Engineer: The target is a partial-length DnaK suppressor-like protein from Desulfuromonas.

Target sequence: MNKSQRQRIKRRIEAQLTCFERQARQGQLSRGDLLRSFRLRSALARVDSESFGRCLRCEQPLNFDLLQNHPERMICGECLNRS

Starting binder: MEVEEIIDYEELKEFFREFMELLEEMEEEVEDPEDREFLRIMKARAREIYKQVGNPGYVEKYFRENPEAKFDFMGFWRLWKRFLRR

Analyst: Every structure and outcome here is a computed prediction, not a measurement.

Engineer: The first step mutates the starting binder, our initial template: E to Y at position 29, E to A at 34 and R to H at 82. What is the net effect on binding?

Analyst: A predicted loss, with no reliable bound structure. The old side chains form salt bridges: E29 with target R31, E34 with target R39 and R73, and R82 with target E21. Removing these charges probably hurts, though no single mutation can be blamed.

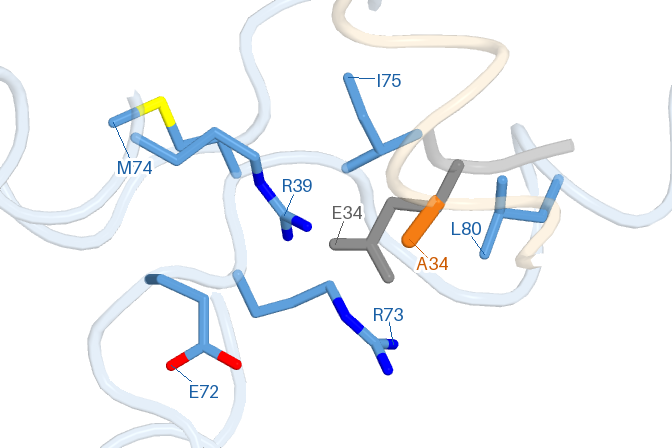
Binder E to A at position 34 near target R39 and R73, with the old side chain gray, the new one orange and target residues blue. Only one of the repeated predictions is pictured each time, with dashes for its possible hydrogen bonds; only those that persist from model to model count as bonds in the text.

Engineer: Is binding kept, gained or lost with M to E at position 26, E to R at 37 and F to W at 38?

Analyst: Likely lost, and the binder's placement is uncertain. M26 and the binder's F38 both rest against target L35 and F38, while E37 pairs with target R57. The step may suffer from putting charge on a greasy patch and an arginine beside another.

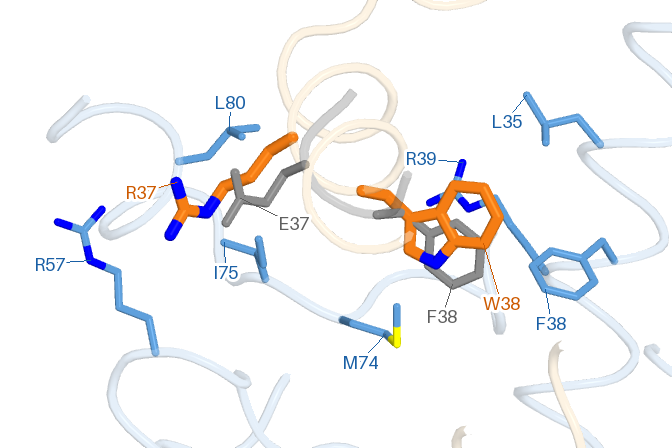
Binder F to W at position 38 and E to R at 37, with target L35, F38 and R57.

Engineer: How would R to Y at position 45 change engagement?

Analyst: Predicted engagement stays about the same, so the template stands. Tyrosine removes a like charge near target R46 but finds no lasting partner, and binder D72 loses its hydrogen bond to target S42.

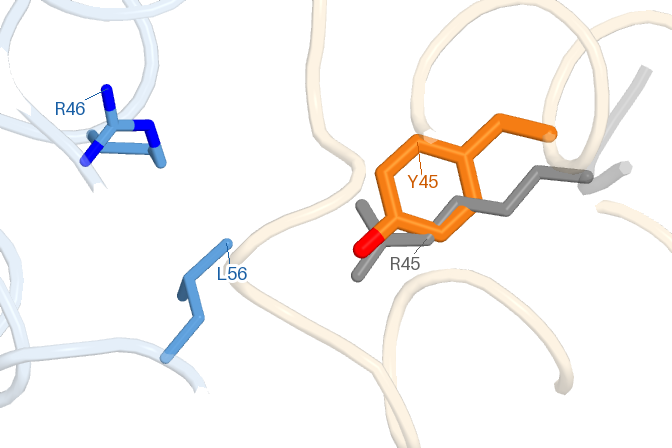
Binder R to Y at position 45, with target R46 and L56.

Engineer: What do L to P at position 22, F to G at 38 and F to S at 83 do to affinity?

Analyst: They lower predicted affinity, leaving no dependable complex. Binder L22 and F38 cover target F38, and binder F83 meets target A24. The replacements remove nonpolar surface, and proline and glycine may also unsettle the helices.

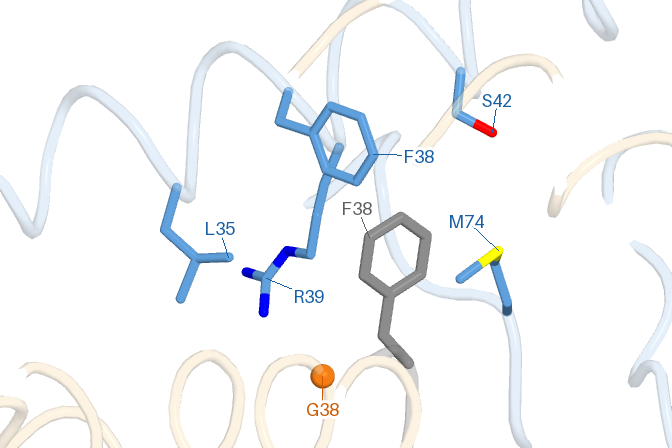
Binder F to G at position 38, with target L35, F38 and M74.

Engineer: What is the net effect of M to F at position 26?

Analyst: A predicted gain, and this becomes the template. The ring in the first helix keeps methionine's contacts with target R31, L34 and L35, though not F38. A rigid side chain may fit this surface better than a flexible one.

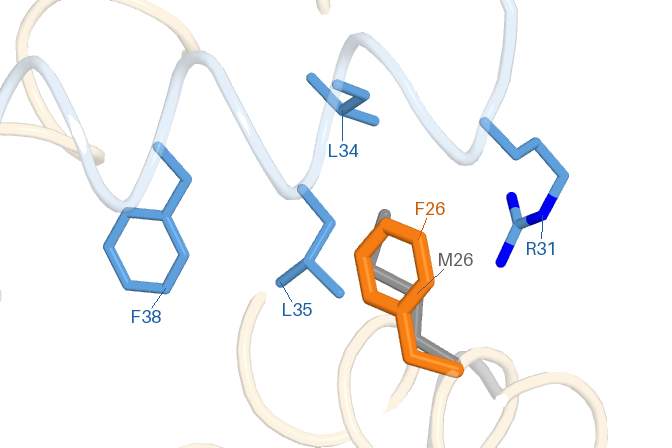
Binder M to F at position 26, with target R31, L34 and L35.

Engineer: Does G to S at position 75 keep, gain or lose binding?

Analyst: It likely loses binding and is dropped. Both residues only graze target R41. Binder F19 loses contact with target F38, but the local contacts offer no clear explanation.

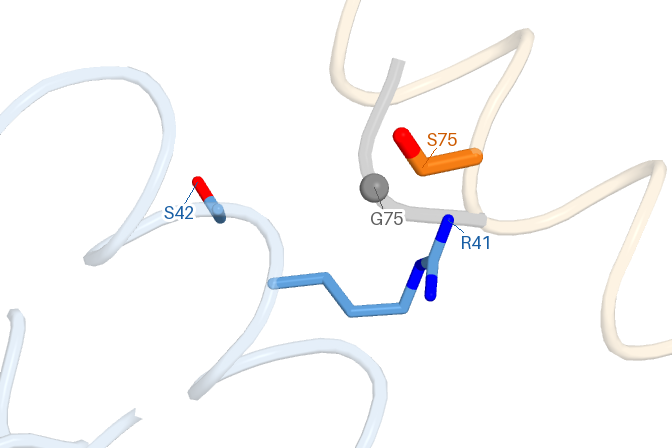
Binder G to S at position 75, with target R41 and S42.

Engineer: How would F to W at position 76 change engagement?

Analyst: Modelled engagement is essentially unchanged, so phenylalanine stays. The larger ring still lies against target F38 and also reaches R41, without evident benefit.

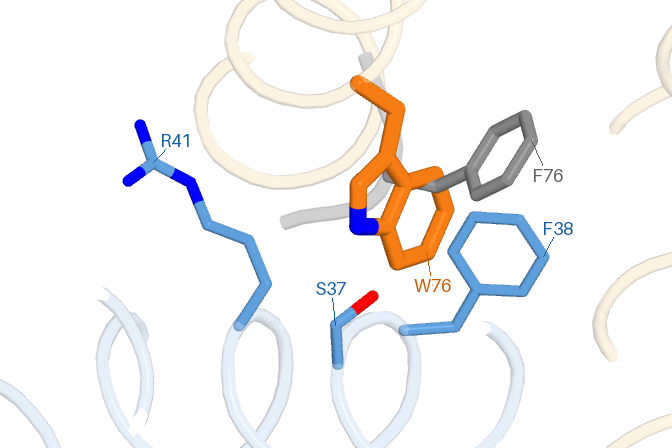
Binder F to W at position 76, with target F38 and R41.

Engineer: What does F to L at position 71 do to affinity?

Analyst: It raises predicted affinity and joins the template. Leucine keeps the contact with target A45, and binder L79 now reaches target F38. The smaller side chain may let the fourth helix settle more snugly.

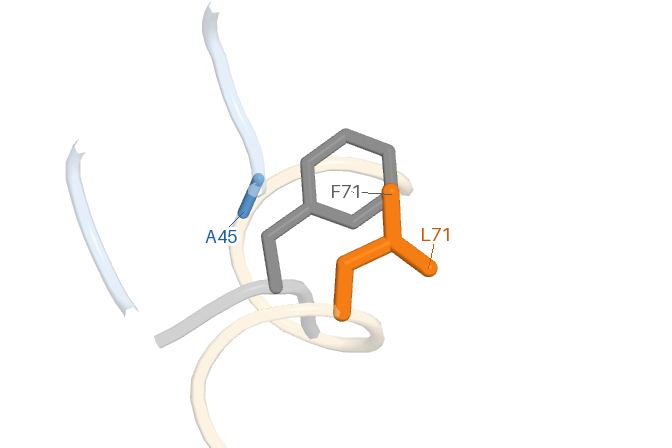
Binder F to L at position 71 beside target A45, with the old binder laid onto the new pose.

Engineer: What is the net effect of F to R at position 19, E to K at 37 and R to K at 82?

Analyst: A large predicted loss, with no trustworthy arrangement of the pair. The template has F19 against target F38, E37 paired with target R57, and R82 with target E21. Adding positive charge against this arginine-rich face is a plausible cause.

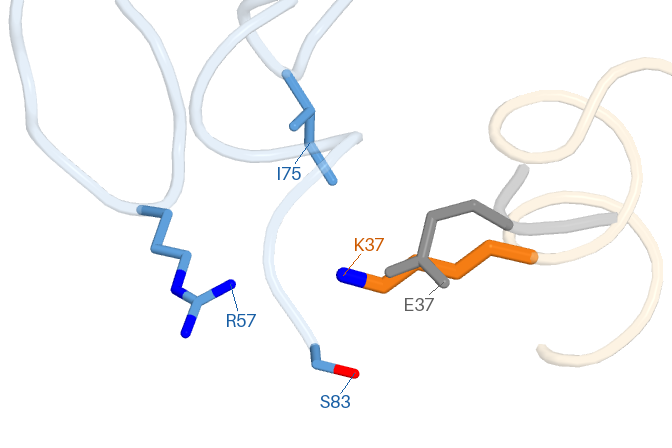
Binder E to K at position 37, with target R57 and I75.

Engineer: Is binding kept, gained or lost with F to W at position 38 alone?

Analyst: A large gain is expected, and the mutation is adopted. Like phenylalanine, tryptophan sits against target L35, F38 and R39, and its broader ring may fill the site better. Nearby, binder D35 gains a salt bridge with target R36. The second step's loss therefore probably came from the accompanying mutations or the different template.

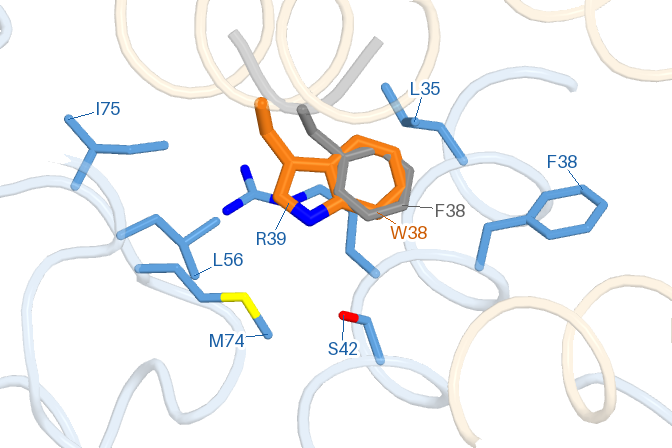
Binder F to W at position 38, with target L35, F38 and R39.

Engineer: How would E to D at position 34, G to S at 75 and L to F at 79 change engagement?

Analyst: They strengthen it in the prediction, and all carry forward. The shorter D34 keeps salt bridges with target R39 and R73 and hydrogen bonds to the backbone of target M74 and I75. F79 adds target L34 to leucine's contacts with F38 and R41. S75 still only brushes target R41 and was unfavorable alone, so its companions may supply the gain.

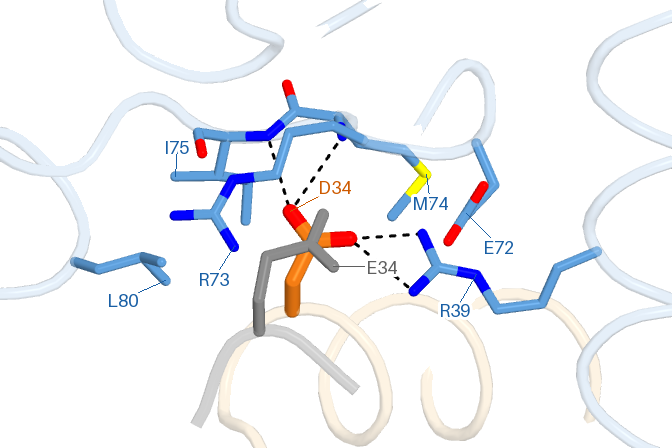
Binder E to D at position 34, with target R39, R73, M74 and I75.

Engineer: What do P to E at position 33, E to I at 68 and F to H at 83 do to affinity?

Analyst: They raise predicted affinity, giving a new template. E33 adds a salt bridge with target R57, while I68 touches target R46 but gives up its salt bridge. H83 retains ring contact with target E21, A24 and R25 and adds a hydrogen bond to E21. Binder W38 and S75 also gain hydrogen bonds, to target S42 and R41 respectively. The credit cannot be divided.

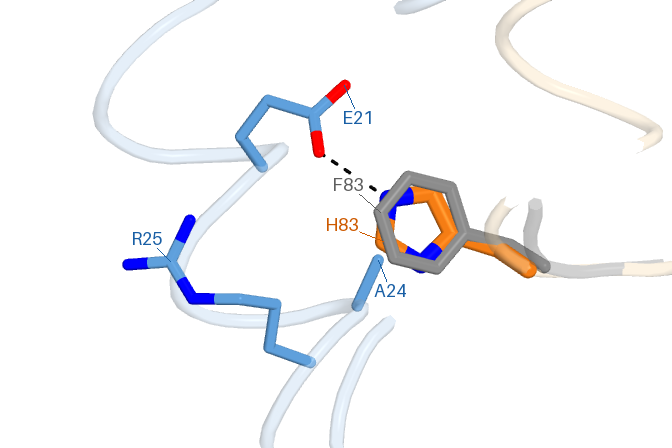
Binder F to H at position 83, with target E21, A24 and R25.

Engineer: What is the net effect of H to K at position 83?

Analyst: A large predicted loss. Lysine gives up the hydrogen bond to target E21 and only skims A24 and L34, while binder L84 loses target L34 and F38. This spot seems to suit a ring better than a long, charged chain.

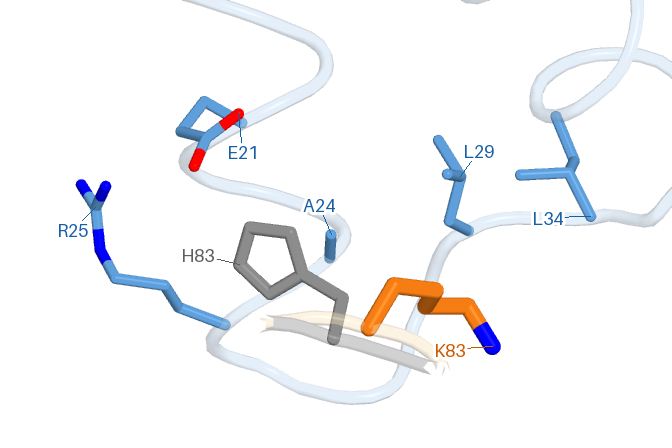
Binder H to K at position 83, with target E21, A24 and L34.

Engineer: Does E to Q at position 25 keep, gain or lose binding?

Analyst: It likely keeps it, and the template stands. The salt bridge with target R31 becomes a hydrogen bond, suggesting that a neutral polar partner suffices here.

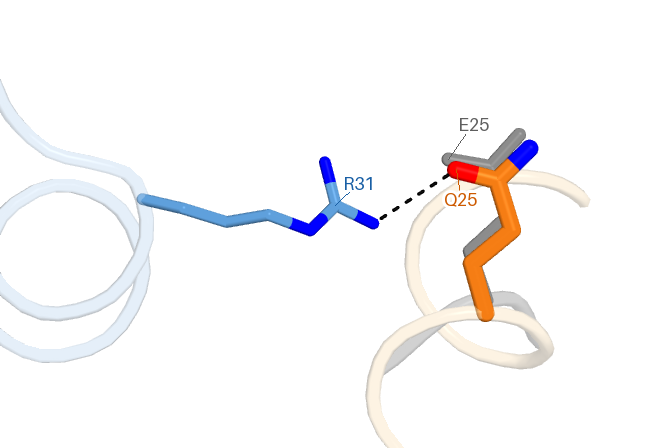
Binder E to Q at position 25, with target R31.

Engineer: How would F to D at position 76 change engagement?

Analyst: It sharply weakens modelled engagement. Aspartate forms a salt bridge with target R41 but leaves F38, and binder L71 and D72 lose their hold on target A45 and S42. Since tryptophan was tolerated, nonpolar bulk probably matters more here than charge pairing.

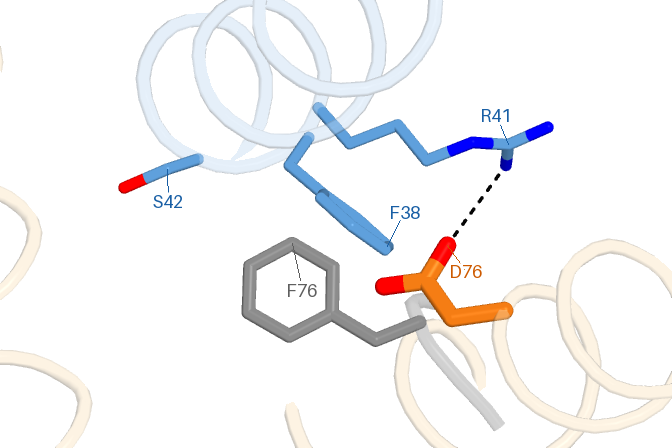
Binder F to D at position 76, with target F38 and R41.

Engineer: What do F to M at position 19, F to S at 26 and D to N at 32 do to affinity?

Analyst: They greatly lower predicted affinity. M19 still touches target F38, but S26 retains only target L35, losing R31 and L34. In the binder's loop, N32 loses aspartate's salt bridge with target R73. Either loss could contribute.

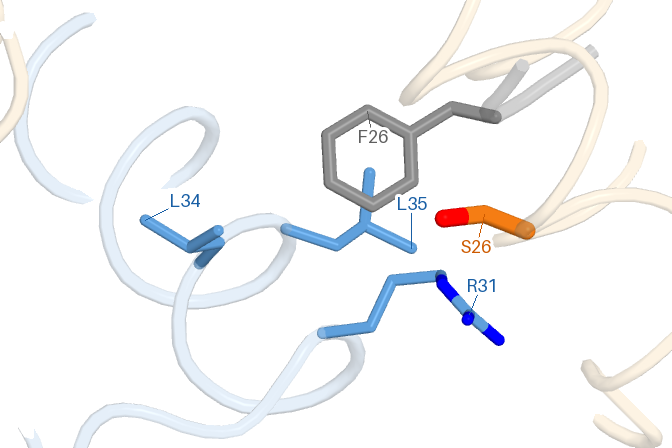
Binder F to S at position 26, with target R31, L34 and L35.

Engineer: What is the net effect of W to Y at position 38, L to G at 71 and D to E at 72?

Analyst: No appreciable effect is predicted. Y38 keeps most of tryptophan's contacts, including the hydrogen bond to target S42. G71 leaves target A45, but E72 and binder I68 now reach it, perhaps compensating. E72 also preserves the bonds to target S42 and R46. The template stands.

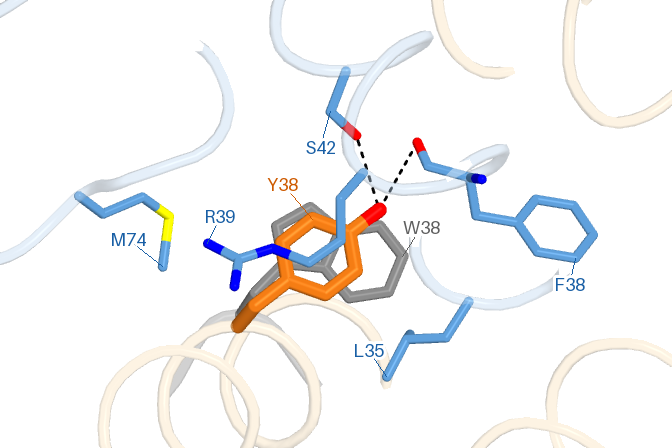
Binder W to Y at position 38, with target L35, F38 and S42.

Engineer: Which design comes out best overall?

Analyst: The template from step twelve, predicted to bind far better than the start, with a confidently modelled interface.

Final binder: MEVEEIIDYEELKEFFREFMELLEEFEEEVEDEDDREWLRIMKARAREIYKQVGNPGYVEKYFRENPIAKLDFMSFWRFWKRHLRR

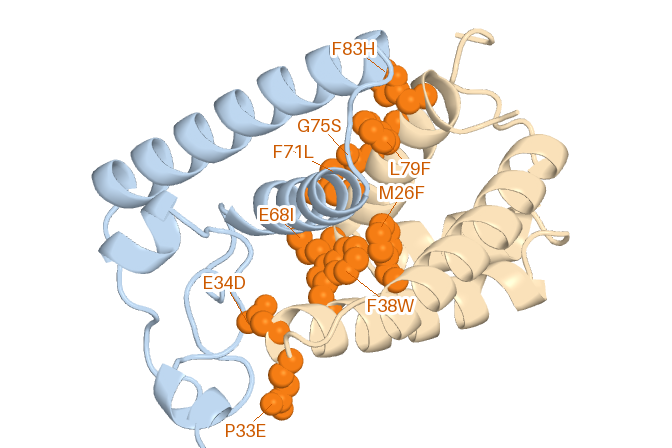
The final complex, with the target pale blue, the binder pale orange and side chains that differ from the start as orange spheres.

Engineer: What does this target want from a binder?

Analyst: The predictions favor nonpolar cover over target L34, L35 and F38, supplied by binder F19, L22, F26, W38, F76, F79 and L84. Phenylalanine at 26 and tryptophan at 38 each help on their own, as does leucine at 71 beside target A45. Position 76 favors an aromatic ring, and 83 suits a ring that can hydrogen bond to target E21.

Around that core, they favor acidic binder residues facing the target's arginines: E29 for R31, D32 through D35 for R36, R39, R57 and R73, and D72 for R46, though these are not tested singly. Positions 25 and 45 tolerate the neutral replacements tried.

They argue against lysine at 83 and against trading the ring at 76 for a salt bridge. Less certainly, because the mutations come in groups, they disfavor positive charge at 19 or 37, removing the acids at 32 or 34, and small or charged side chains in the nonpolar core.